# Redesigning a minibinder against an Alkaliphilus putative signal transducing protein

The starting design was an 83-residue helical minibinder that lay against a largely helical face of a putative signal transducing protein from Alkaliphilus.

Target sequence: MDEKWAKLVNIDDPIEAAIIQDILKNEGVETKSRLKDNAEYMKHITGNILSTQGIDIFVVEKDIENATEIIRIYREEIQVEEDDI

Starting binder: DDELEYYYRVIYLLAKKFIQNADEVTSEEDFRRYLEKYWDEFLERVPGIDPEIQDYFYERFERIFFLIFLVLKRLRERREERQ

Computed backbone of the complex, before any changes:
Amino acid sequence: MDEKWAKLVNIDDPIEAAIIQDILKNEGVETKSRLKDNAEYMKHITGNILSTQGIDIFVVEKDIENATEIIRIYREEIQVEEDDI
Amino acid sequence: DDELEYYYRVIYLLAKKFIQNADEVTSEEDFRRYLEKYWDEFLERVPGIDPEIQDYFYERFERIFFLIFLVLKRLRERREERQ
């Protein structure tokens, strides 16, 4: 009742997911994540095998709008970087 | 496998430090200086890394750090507009 967590985004890369959570935390947004078989997940980072299951990142519902905007900015910067090359 | 996992964990640790100190990094000159500093820390933590694996991780390291720099710069600019 008092605190509800909503799914914000699914990220394929565990390192990217961790970085996103740290950026959100730096902006004052509390997060948590759900990983399937964390150890196996890390082992497959270079193999590309686990990209389809990903990591779900959750934020408190009141923060969803701000967090979504931060994700949008993050995604825009990735696209600009890839387009330059 | 355990070696590659360790390298990624070190990159994440350093990226976290970089995010925590992002207020000190306001220009591309600052970014390059901090990138070099954190890369030196990476090398200190992974002695004996294969040179080809090292080159692979440097490219990923640089892209991750530059992305963080751009995102945080944009977020900082938005905060200043609201004040």

In the binder's helix 1, Y8, Y12 and I19 covered the target's I15, A18, D22 and N26. In helix 3, L67, I68, V71, L72 and L75 met a hydrophobic patch formed by the target's I19, I23, I70, Y74 and I78. Around that patch, binder arginines paired with the target's D13, E27, E69, E76 and E77.

All structures and outcomes here were computed rather than measured. Each round's substitutions were made in the binder and compared with the best design so far, called the reference.

## Round 1: L4V, Y12L, R60Y, I68T

Binder L4 had no steady contact, while Y12 rested on target A18 and hydrogen-bonded to D22. R60 formed a salt bridge with target D13, and I68 leaned on target I19.

The variant was predicted to preserve affinity, and the reference stayed. L12 covered target I15 and A18, Y60 also reached I15, V4 grazed T46, and T68 only brushed I19 and I23. New packing around I15 may have offset the lost polar bonds and the weaker contact at position 68.

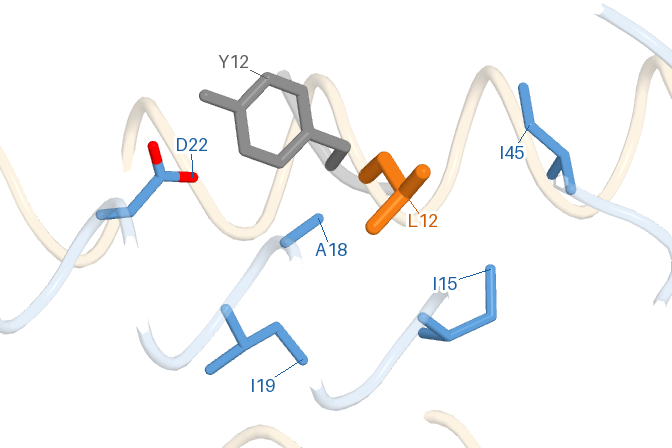
Y12L beside target I15, A18, I19 and D22, with the old side chain gray, the new one orange and target residues blue. Dashes in these pictures mark polar contacts in a single prediction; some don't hold up in repeat predictions, and the text doesn't count them.

## Round 2: E5A, Y8F, Q54E, L72Q

Binder Y8 sat against target I15 and L72 against target I23. E5 and Q54 had no regular partners.

These substitutions left a weaker predicted binder, which was dropped. The complex could not be modelled confidently, so there were no new contacts to read. Putting a polar glutamine against I23 is a plausible cause, but it was not tested alone.

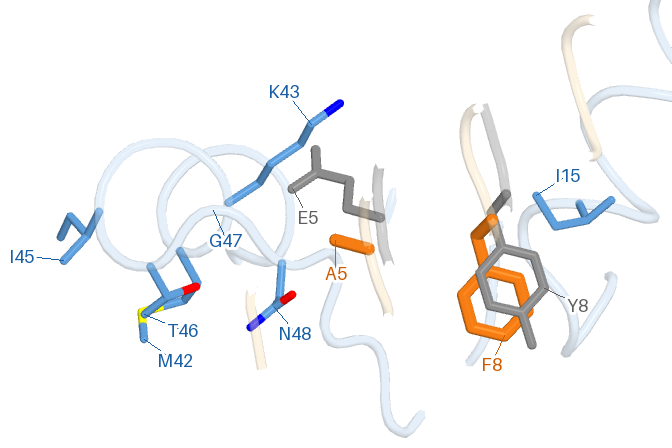
Y8F and E5A near target I15, M42, I45 and T46.

## Round 3: E5A

This round changed only binder E5, which had no consistent contact with the target.

Put simply, the binder was expected to hold on about as before, and the reference was unchanged. A5 grazed target T46, and binder K16 gained a salt bridge to D22. E5A alone was therefore unlikely to explain round 2.

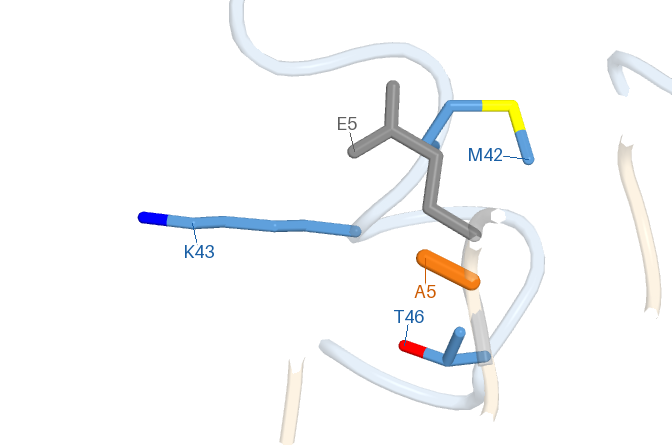
E5A with target M42, K43 and T46.

## Round 4: F66N, R74L

Binder F66 lay against target E81. R74 rested on target I73 and formed salt bridges with E76 and E77, though it also sat near the like-charged R72.

The computed verdict was unfavorable, and neither substitution was kept. No reliable binding arrangement emerged. Leucine cannot pair with glutamates, which may have mattered, although losing the phenylalanine could also have contributed.

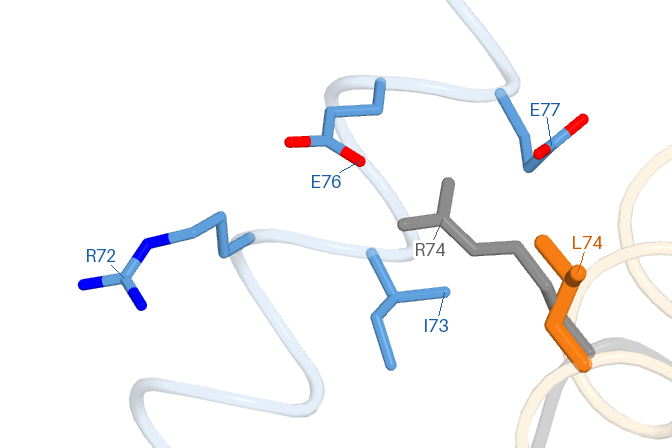
R74L among target R72, I73, E76 and E77.

## Round 5: L72M

Binder L72 sat on target I23, within the hydrophobic patch.

L72M was predicted to enhance affinity and became the reference. M72 kept the contact with I23, and binder I19 now reached that residue too. Methionine is unbranched and flexible, so it may have let the two helices settle more closely around I23.

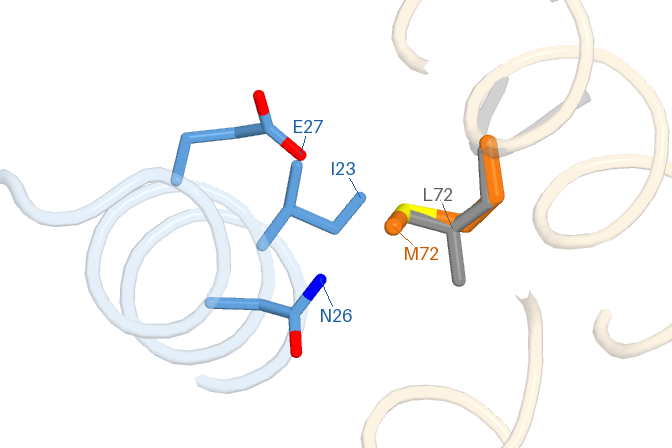
L72M beside target I23, N26 and E27.

## Round 6: F66R, R78H

In the reference, binder F66 only brushed target E81. R78 lay along target E69 and hydrogen-bonded to N66.

The pair lowered predicted affinity and was set aside. R66 made fuller contact with E81, but H78 lost the bond to N66 and hardly reached E69. Histidine is shorter than arginine and mostly uncharged, so it probably suited this acidic edge less well, though the two effects were not separated.

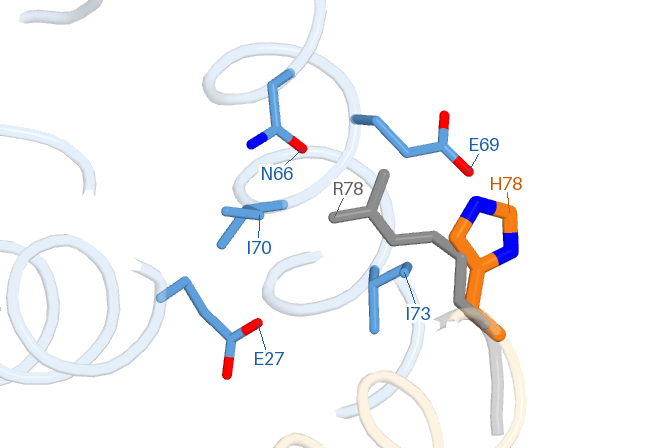
R78H with target E27, N66, E69, I70 and I73.

## Round 7: F66Y, L70I

Binder F66 was in light contact with target E81, and L70 rested against target E77.

The binder was expected to grip less tightly, so the reference stood. Y66 lay against E81 and I70 kept the E77 contact. Elsewhere, binder I64 reached target I19, K16 left D22, and R78 traded its N66 bond for a salt bridge to E69. These mixed shifts gave no clear explanation, though isoleucine's branching near the backbone can fit a helix less comfortably.

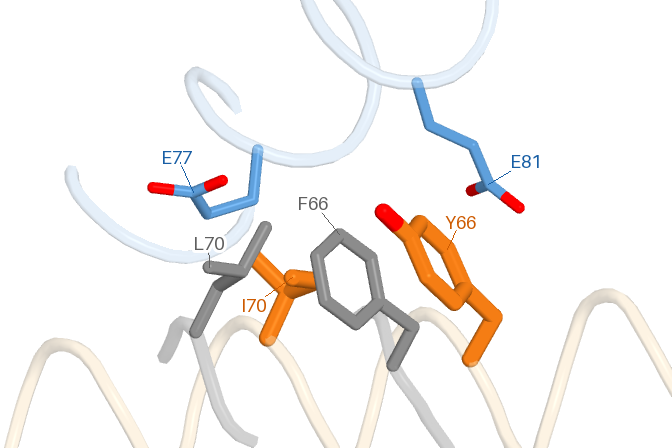
L70I and F66Y opposite target E77 and E81.

## Round 8: I11L

Binder I11, in helix 1, made no steady contact with the target.

For I11L, the modelled verdict was unfavorable, and it was discarded. L11 grazed target I15, and binder R60 regained its salt bridge with D13. The contacts did not explain the decline.

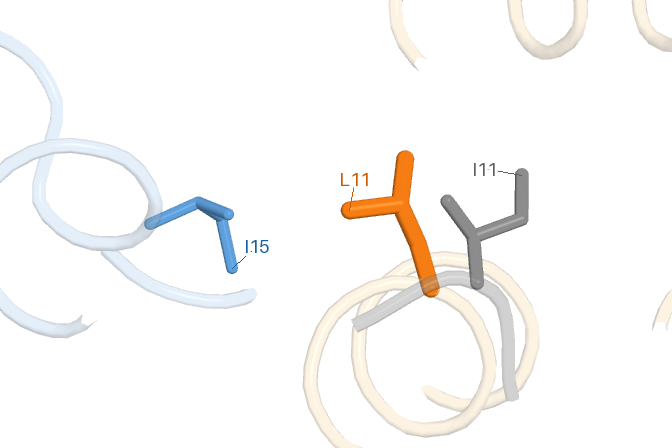
I11L near target I15.

## Round 9: Y12F, L67Y

Binder Y12 touched target A18 and D22, hydrogen-bonding to the latter. L67 nestled among target Y74, E77 and I78.

The variant was predicted to lower affinity and was not carried forward. F12 spread over target I15, A18, M42 and I45, while Y67 met I78 and E81 but lost Y74 and E77. Binder R78 also lost its N66 bond while gaining contacts with E69 and I73. Tyrosine may have been too bulky for the leucine's niche, but Y12F could share responsibility.

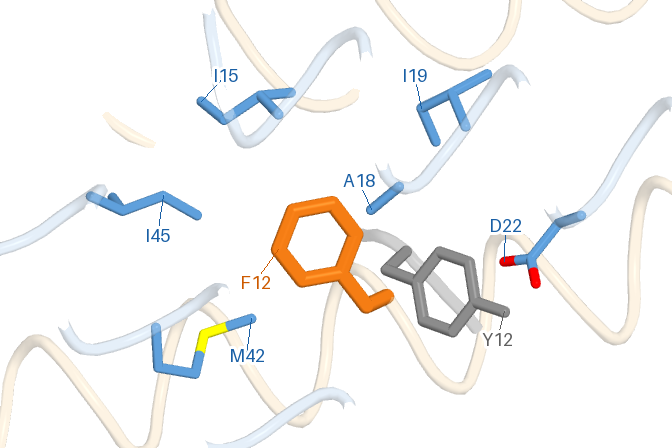
Y12F with target I15, A18, D22, M42 and I45.

## Round 10: Y8V, K16Y, R63S, L70K

Binder Y8 touched target I15, K16 touched D22, R63 skimmed E81, and L70 lay on E77.

Together, these left a binder of about equal predicted strength, and the reference held. K70 added a salt bridge to target E77, S63 hydrogen-bonded to E81, and Y16 covered D22 and K25. However, V8 lost contact, and binder Y12 and R78 lost their hydrogen bonds. Gains and losses may have cancelled.

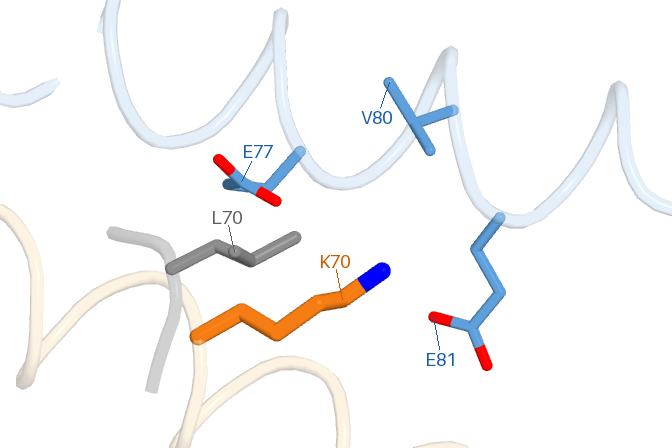
L70K facing target E77, V80 and E81.

## Round 11: Y12L, E81A

Binder Y12 still rested on target A18 and bonded to D22. The binder's own E81 had no steady partner.

This design was expected to bind more tightly and became the reference. L12 covered target I15 and A18, binder I64 reached target I19, and A81 stayed out of contact. Leucine plausibly suited that nonpolar surface, while removing a glutamate may have eased repulsion from an acidic target or stabilized the helix. Neither was isolated, and Y12L had also been part of the neutral set in round 1.

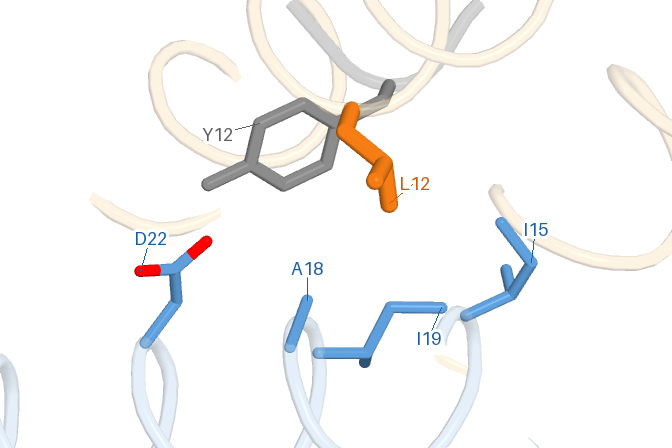
Y12L against target I15, A18, I19 and D22.

## Round 12: L12Y, I64F, I68V, R79K

Binder L12 covered target I15 and A18, I64 and I68 both met target I19, and R79 paired with target E27.

The computed verdict was strongly unfavorable, and the set was rejected. The binder could no longer be placed with confidence. Since earlier designs had accommodated tyrosine at position 12, reshaping both side chains around target I19 seems a likelier cause, although R79K cannot be excluded.

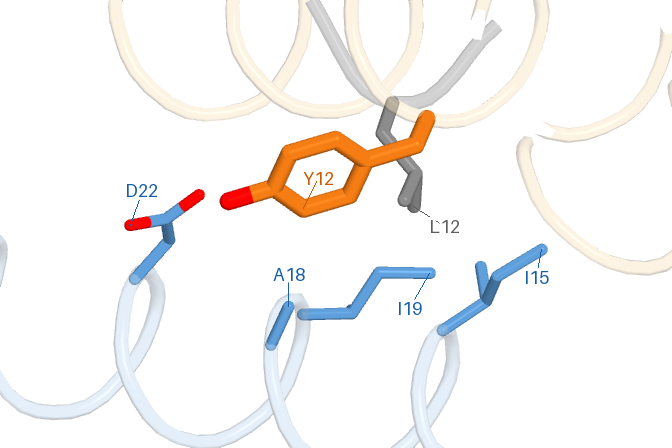
L12Y with target I15, A18, I19 and D22.

## Round 13: E5K, L12Q, R78Q, R79Y

Binder E5 brushed target M42 and I45, and L12 sat on I15 and A18. R78 contacted target N66 and E69, while R79 formed its salt bridge with E27.

The variant was predicted to lower affinity sharply, so the reference remained. K5 and Y79 had no steady contacts, Q12 placed a polar group on I15 and A18, and Q78 hydrogen-bonded to E69. Removing positive charge from an acidic edge while making a hydrophobic contact polar probably added up.

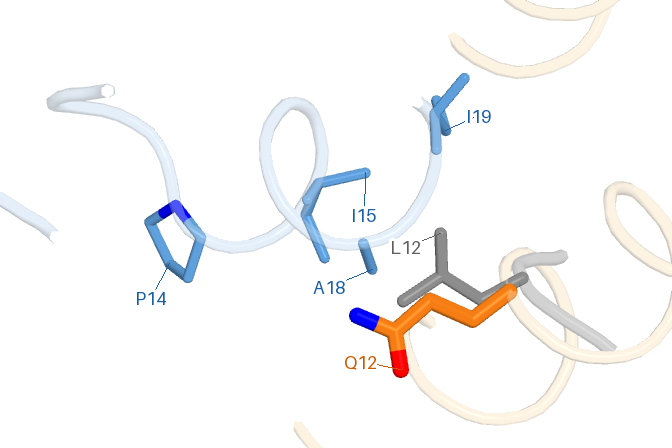
L12Q over target P14, I15, A18 and I19.

## Round 14: D1S, Y8H, Q20E, L70K

Binder D1 grazed target T46 and Q20 grazed N26. Y8 lay on target I15 and I45, and L70 on E77.

These substitutions gave a stronger predicted binder, which became the reference. K70 kept its packing against target E77 and added a salt bridge. H8 retained I15, E20 still skimmed N26, and S1 made no steady contact. Lysine offers both a nonpolar stem and a complementary charge, making it an appealing explanation, but it was never tested alone and round 10 had included it without a net gain.

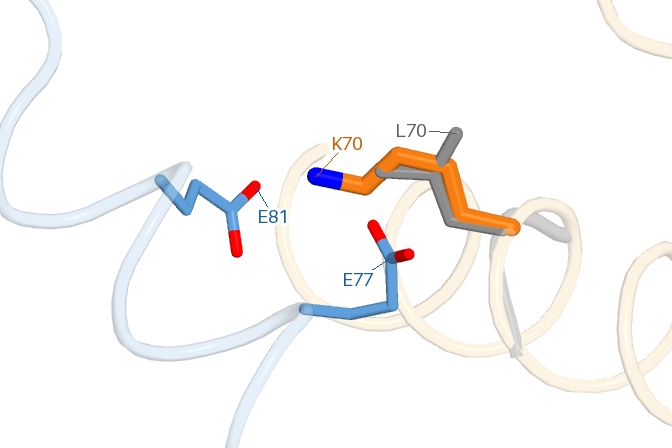
L70K alongside target E77 and E81.

## Round 15: R74F

Binder R74 lay across target I73 and E77 and formed salt bridges with E76 and E77, close to the positive R72.

The binder was expected to hold far less tightly, and R74F was dropped. F74 rested on target E69 and I73 but could not replace the salt bridges. Binder R79 also lost E27, although R78 paired with E69. Charge pairing here apparently outweighed any repulsion from R72, consistent with round 4.

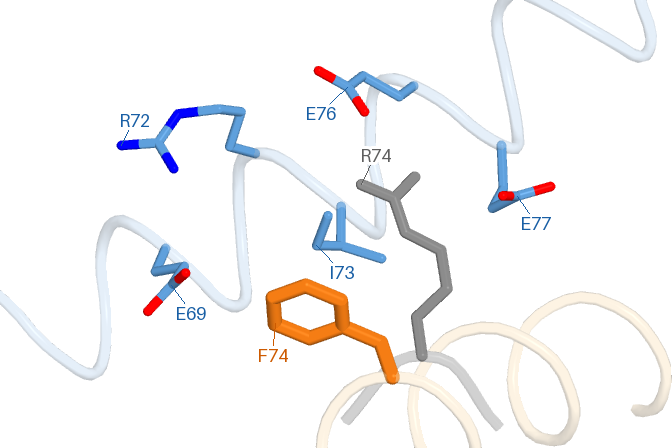
R74F among target E69, R72, I73, E76 and E77.

## Round 16: I19F

The binder's I19 fitted against target D22, I23 and N26.

The modelled verdict was strongly unfavorable, and the reference was retained. F19 kept D22 and I23, but binder M72 shifted from I23 to N26. Binder I68 also lost target I19, and K16 lost D22. The larger ring probably crowded its neighbors off their partners.

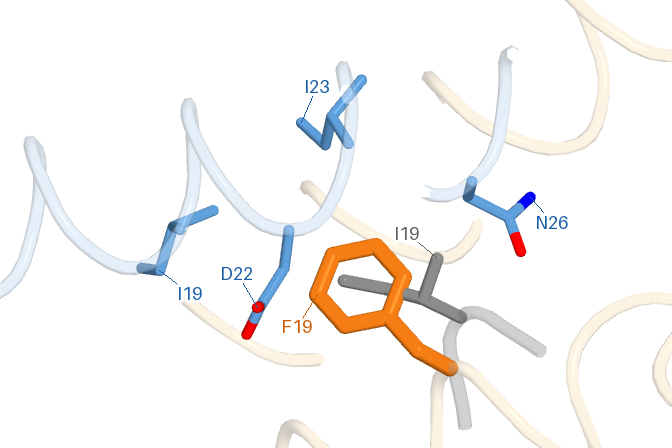
Binder I19F against target I19, D22, I23 and N26.

## What this target wants from a binder

The best design came from round 14 and carried D1S, Y8H, Y12L, Q20E, L70K, L72M and E81A. It had a confidently modelled interface and was predicted to bind far better than the start.

Final binder: SDELEYYHRVILLLAKKFIENADEVTSEEDFRRYLEKYWDEFLERVPGIDPEIQDYFYERFERIFFLIFKVMKRLRERREARQ

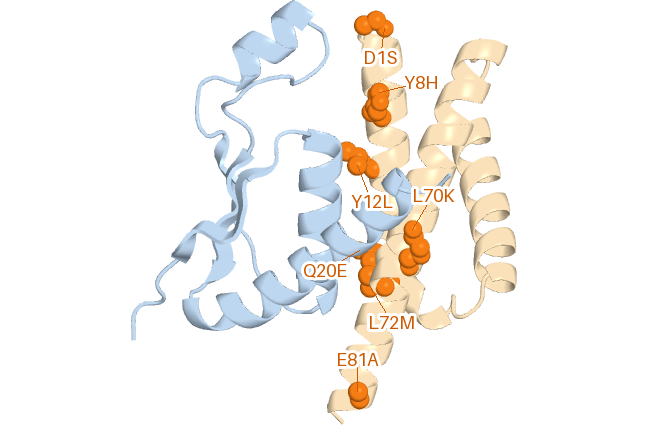
The final complex, with the target pale blue, the binder pale orange and side chains that differ from the start as orange spheres.

The predictions favored a closely fitted, mostly aliphatic center. Binder L12 covered target I15 and A18, I64 and I68 met target I19, and binder I19, V71 and M72 surrounded I23. L67 and L75 extended that surface to target Y74, I78 and I70. Single substitutions gave the clearest evidence, supporting methionine over leucine at position 72 and isoleucine over phenylalanine at 19.

Around the center, the predictions favored long, positive side chains facing the target's acids: R74 at E76 and E77 above all, with less direct support for K70 at E77, R78 at E69 and N66, and R79 at E27. They argued against replacing R74 with a hydrophobic residue, crowding position 19 with a ring, or swapping I11 for leucine. Glutamine at 12 or 72 and aromatics at 64 or 67 also appeared only in weaker predicted binders, though always alongside other substitutions.